The target is an ester cyclase from Bacteroidales.

Target sequence: MKEEQNSRPLNAPTDGNGDREKKEREINMQVMERFIRFINTGDCGIGEGIISPNVVFYAPTSPEPMHGFKGYKDVLDMMRGAMPDVKWTAEEIIADGNKVMVRFTMSGTHTNPFMGMPATGRPISVTAMNIYELKDGKIIREHGLPDLFSMLIQLGMLSAHGQELQD

Starting binder sequence: SEERRLFDEMEESFIREHDELNAEYGRYLMEHGPSMSDEELREVARQFKRRILAPWDENFATYRRKRREARARR

Predicted starting complex, target first:
């Protein structure tokens, strides 16, 4: 006798739906708070607890999606390497069901080489809007929507005719 | 639920609008960027920031209004 997966043959996802959705949202907000702490500290103990080992993430700097916790951490380490003082500030967080959207301000100082470009010494402050999908208390997908042109212009990478922006 | 559908619609709008703006500004800067002064480039950056943030504010306000209306109908 036993076991019963269909011991409750209610049309299950809809029963008690309001309370279940509220609880799911609260759990997902807690995951996002830990995620923000992870990206701001690099603490892998936190990250491994809330990011799926099979996470898939998209960014406009890569034509292919990227995979896995190590892949995610490597991108984060690259950014922190270029800007040791980098900080992501969550300006707004919207969670509903298995989806969360965050509008970040990413700030830092470009004091080390980044993607083949020498350090500029310049500060940046740019908006990024990120969309996350969660499952079982872990992030399984991220879609990044950064303000790419503000970053390039702040770093002086779109100067006309090779002139330096700090001139 | 209706709230989940409203969230999904908002998400789809963000992705589409961001992609369209990236394409528009990428073409513009590729063609005109090398001839622009520092001040002109900074103005383009300010315009772009306003343009990518406007859908966030508008879509989010629309989502909250519709969610409030849906809750009032219960």

Every structure and binding outcome here is predicted by computation, not measured.

## Design 1

Had the starting binder carried I15V+G26E+W56R, would it hold the target more firmly? No, far less firmly, the prediction says.

Originally, the binder's I15 rests on target I131 and its G26 grazes target F149. Its W56 hydrogen-bonds to target E92 and lies against M101, V102, R103 and M129. The variant has no reliable pose, so blame cannot be divided. The start remains the running best.

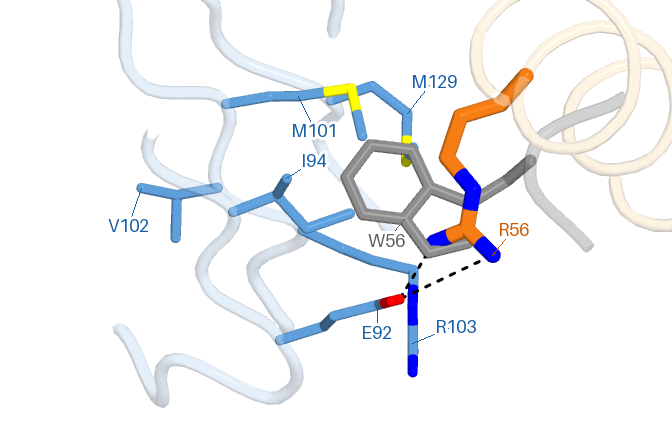
W56R, with the old side chain gray, the new one orange, and target E92, M101, R103 and M129 blue. Throughout, dashed lines are the polar contacts of just the one model drawn; only those that persist from model to model count as bonds in the text.

## Design 2

What does E3D+D8L+F14Y do to the interaction? It is predicted to loosen it.

On binder helix 1, E3D eases a like-charge approach to target D96, but D8L forfeits a salt bridge to target K99. F14Y shifts its packing from target M101 to M129 and L145, and binder H18 loses its hydrogen bond to the target backbone. The lost polar contacts may outweigh any relief.

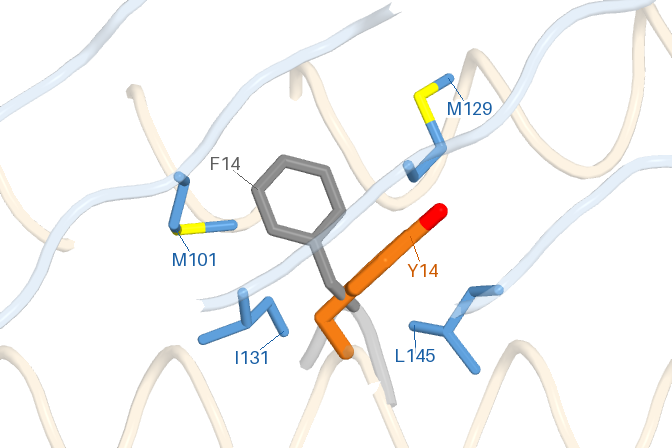
F14Y beside target M101, M129, I131 and L145.

## Design 3

What is the expected binding outcome of G26V? Probably much diminished binding.

The binder's G26, on helix 1, only brushes target F149, and with valine no convincing complex emerges. Design 1 also enlarges this residue and fares similarly, suggesting little room for a side chain.

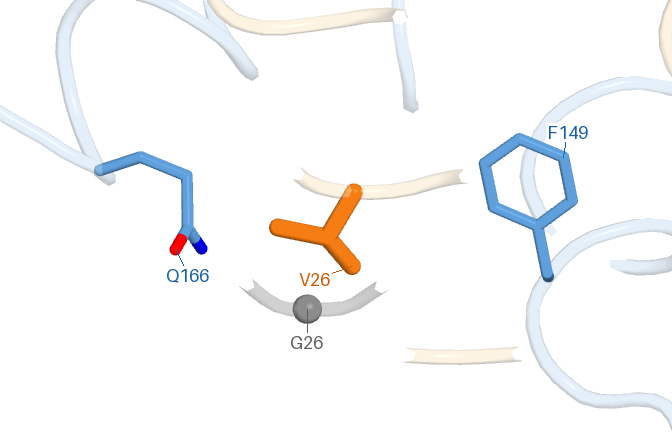
G26V with target F149 and Q166.

## Design 4

True or false: compared with the running best, D38E+F48I+F60A changes binding very little. False; predicted binding improves.

On binder helix 2, the longer E38 reaches target R122, forming a salt bridge that D38 lacks. F48I trades packing against target D147 and F149 for light contact, as F60A does at target I94. The bridge is a plausible contributor, but no edit is isolated. All three carry forward.

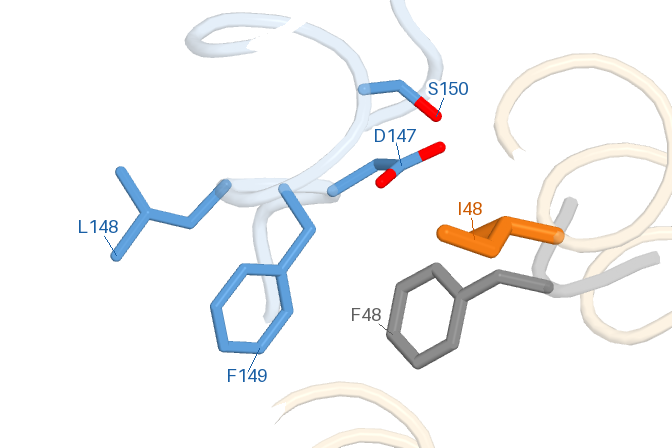
F48I near target D147, F149 and S150.

## Design 5

Is the H18Q variant an improvement or a regression over the running best? Neither; its modelled binding is on par.

The binder's H18, on helix 1, lies against target L145 and P146 and hydrogen-bonds to both backbones. Glutamine retains the L145 packing and the P146 bond, which apparently suffices. H18 stays.

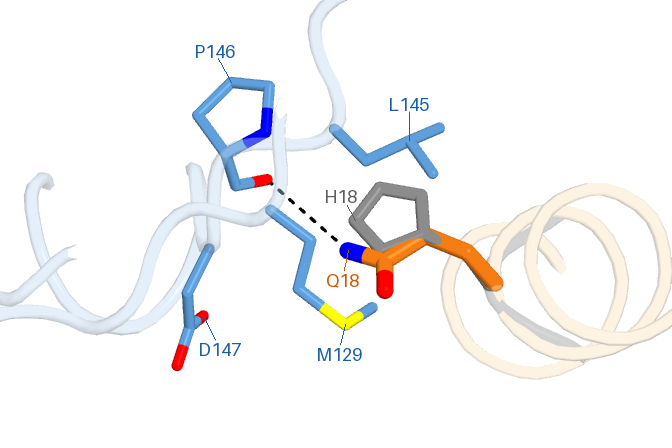
H18Q beside target M129, L145, P146 and D147.

## Design 6

With E11Q, would the binder hold on more firmly? No, it is predicted to hold about as firmly as before.

The helix 1 salt bridge to target K99 becomes a hydrogen bond, while contact with target I131 persists. A neutral polar group of equal reach seems adequate. The binder keeps E11.

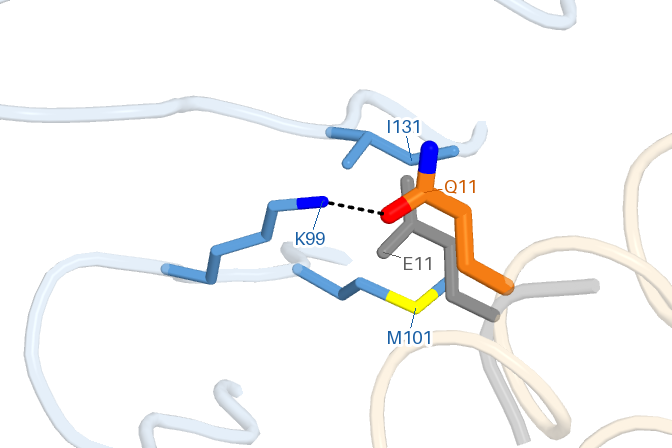
E11Q with target K99, M101 and I131.

## Design 7

What does I48Q do to the interaction? It tightens the modelled interaction.

The binder's I48 skims target D147, F149 and S150, whereas Q48 skims only D147. Elsewhere, binder F14 meets target L145, and binder Y25 and R42 gain hydrogen bonds to target S150 and the Q154 backbone, respectively, although binder H18 loses its backbone bonds. An amide may suit the neighboring aspartate better than a hydrocarbon does, letting the helices resettle. Q48 joins the running best.

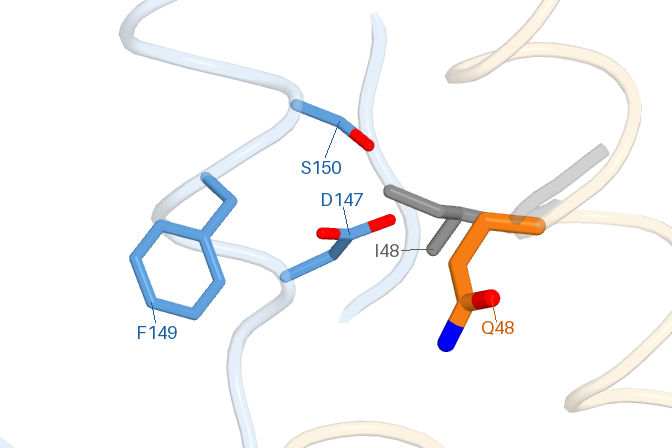
I48Q near target D147, F149 and S150.

## Design 8

What binding outcome is expected from Y63D? Probably a large loss of binding.

The binder's Y63, on helix 2, covers target I94 and D96 and hydrogen-bonds to the latter. The variant cannot be placed with confidence. Aspartate removes the ring and would put negative charge near D96, a likely source of repulsion.

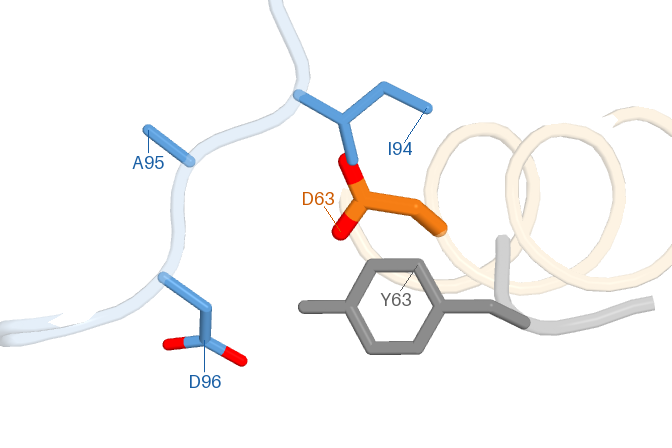
Y63D laid onto the earlier pose, beside target I94, A95 and D96.

## Design 9

True or false: Q48N+W56R changes binding very little. False; computed binding deteriorates sharply.

Binder N48 turns a glancing contact with target D147 into a hydrogen bond. Binder R56 forms a salt bridge with target E92, but abandons tryptophan's packing on target I94, M101 and V102 and brings positive charge near R103. W56R, shared with design 1, is the likelier culprit.

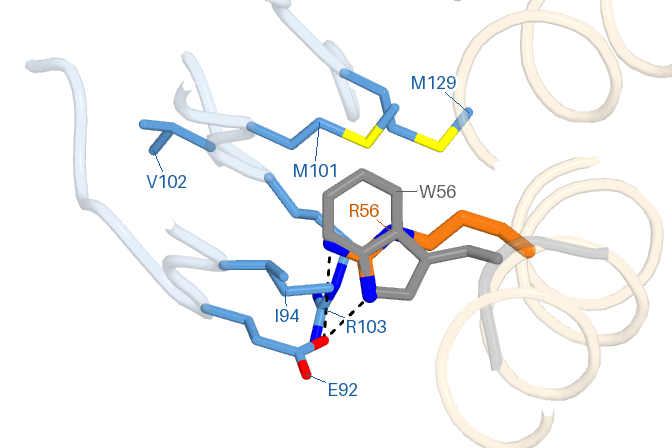
W56R among target E92, I94, M101, V102, R103 and M129.

## Design 10

Is E11W+Y25I+A45L an improvement or a regression in binding? A large predicted regression.

E11W spreads over more target surface but loses the salt bridge to target K99. Y25I gives up target F149 and S150, while A45L moves from target S150 and I153 to L148 and F149. The whole binder shifts, perhaps because the added bulk does not fit the earlier arrangement.

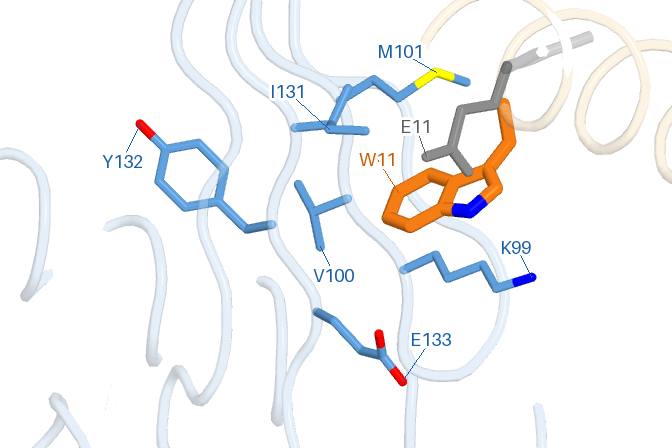
E11W with target K99, M101, I131, Y132 and E133.

## Design 11

Would a binder bearing F14V+P55I grip the target more firmly? Yes, according to the prediction.

Binder V14 keeps phenylalanine's contacts with target M101 and M129 but releases L145, and binder H18 now also meets M129. Position 55 has no lasting target contact either way. The contacts do not clearly explain the gain, though removing proline may steady helix 2. Both edits carry forward.

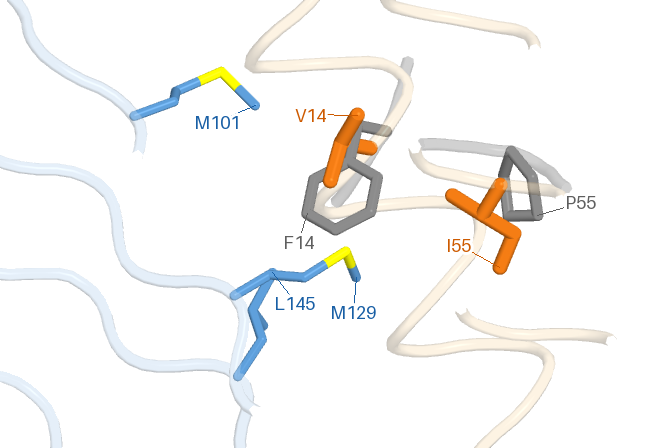
F14V+P55I, shown with target M101, M129 and L145.

## Design 12

What does Y25Q+M36L do to the interaction? Nothing notable; the predicted interaction holds.

Binder Q25 still leans on target F149, though the hydrogen bonds to target S150 and Q154 disappear, suggesting they are dispensable here. Position 36, in the binder's loop, engages the target with neither side chain. Neither edit is kept.

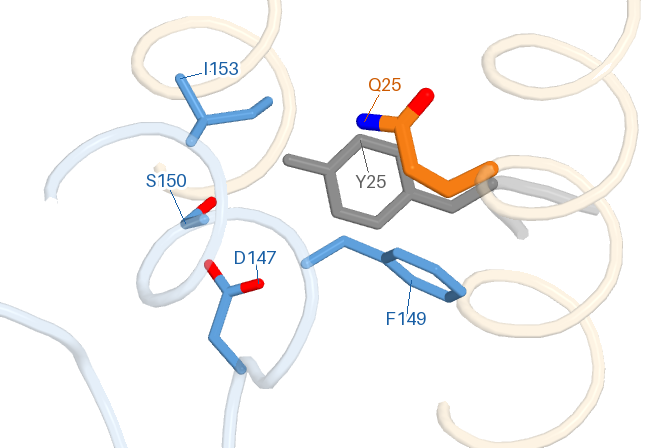
Y25Q beside target D147, F149, S150 and I153.

## Design 13

What is the expected outcome of N22S+R64Y? Probably unchanged binding.

N22S, on helix 1, reduces packing against target F149 to a light touch. R64Y, on helix 2, exchanges a salt bridge with target E92 for contact with I94. Gains and losses may cancel, and the running best stands.

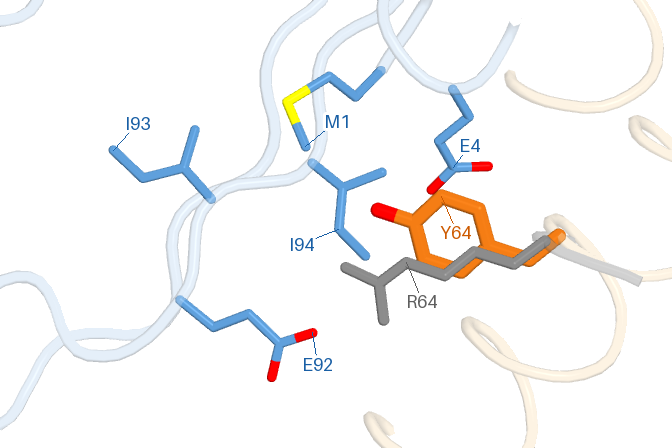
R64Y near target E92, I93 and I94.

## Design 14

True or false: E31H changes binding very little. True, as modelled.

Neither side chain at this helix 1 position makes sustained contact with the target, which probably explains the indifference. The binder keeps E31.

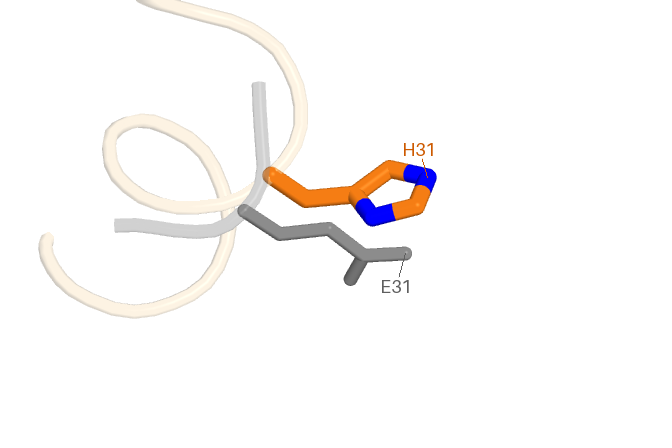
E31H, with no target residue close enough to draw.

## Design 15

Is L29T an improvement or a regression? Neither; predicted binding is comparable.

The binder's L29, on helix 1, sits against target F149 and I153. Threonine only brushes these and L158, but binder Y25 gains contact with I153, possibly compensating. L29 stays.

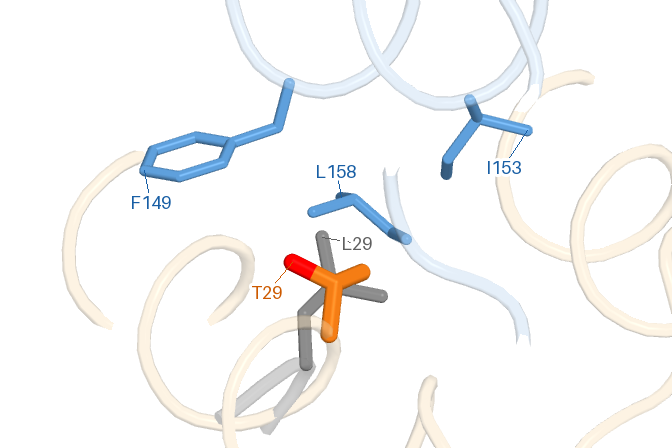
L29T with target F149, I153 and L158.

## Design 16

Had the binder carried R42V+W56L, would it hold on more firmly? No, its predicted hold is weaker.

R42V removes a like charge near target R122, but also the bond to the target's Q154 backbone. Of tryptophan's target partners, binder L56 retains only R103 and M129. Binder F7, M10 and Y25 each lose some packing too. Leucine may be too small for this patch, though the edits are not separated. Neither is kept.

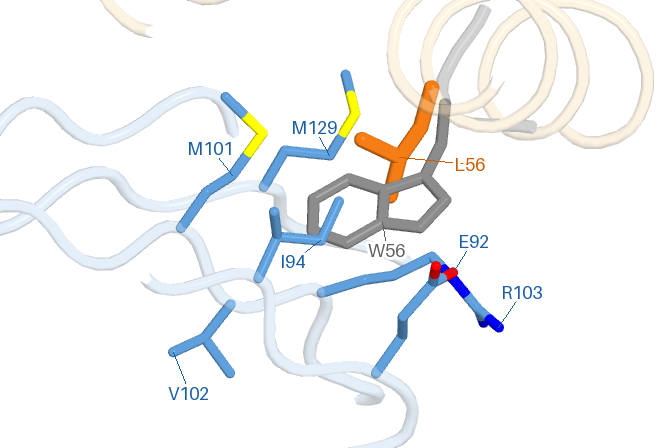
W56L among target E92, I94, M101, V102, R103 and M129.

## What the predictions favor

Design 11 is the best overall, predicted to bind far better than the start. It carries F14V+D38E+F48Q+P55I+F60A.

Final binder sequence: SEERRLFDEMEESVIREHDELNAEYGRYLMEHGPSMSEEELREVARQQKRRILAIWDENAATYRRKRREARARR

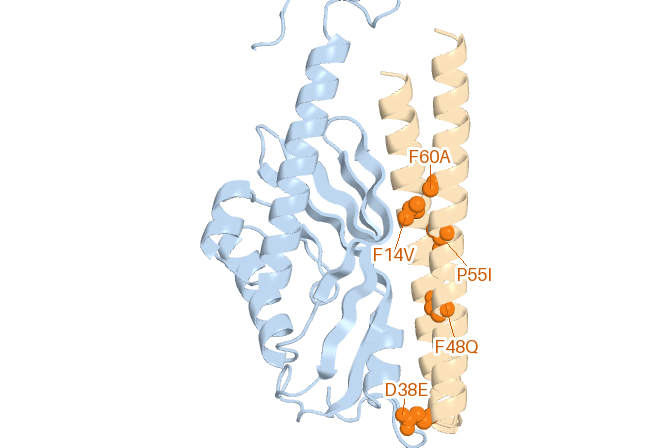
The final complex, with the target pale blue, the binder pale orange and side chains that differ from the start as orange spheres.

The predictions favor hydrophobic cover over the target's strand residues I94, M101, M129 and I131, supplied by binder F7, M10, V14, I15, I52, W56 and Y63. Positions 56 and 63 appear to want aromatics that also hydrogen-bond to target E92 and D96. Every variant replacing either fares worse, although only Y63 is changed alone.

Around target F149 and I153, binder Y25, L29, L41 and A45 form a second patch, which tolerates glutamine at 25 or threonine at 29. Beside target D147, binder position 48 does better with glutamine than isoleucine. Binder D8 and E11 pair with target K99, and binder E38 with target R122, though glutamine serves equally at 11. A helix 2 without proline may also help.

The predictions argue against enlarging binder G26 or placing an acid at 63. Less certainly, because the edits come in groups, they also disfavor arginine or leucine at 56, added bulk at 11 and 45, and giving up polar contacts with target K99.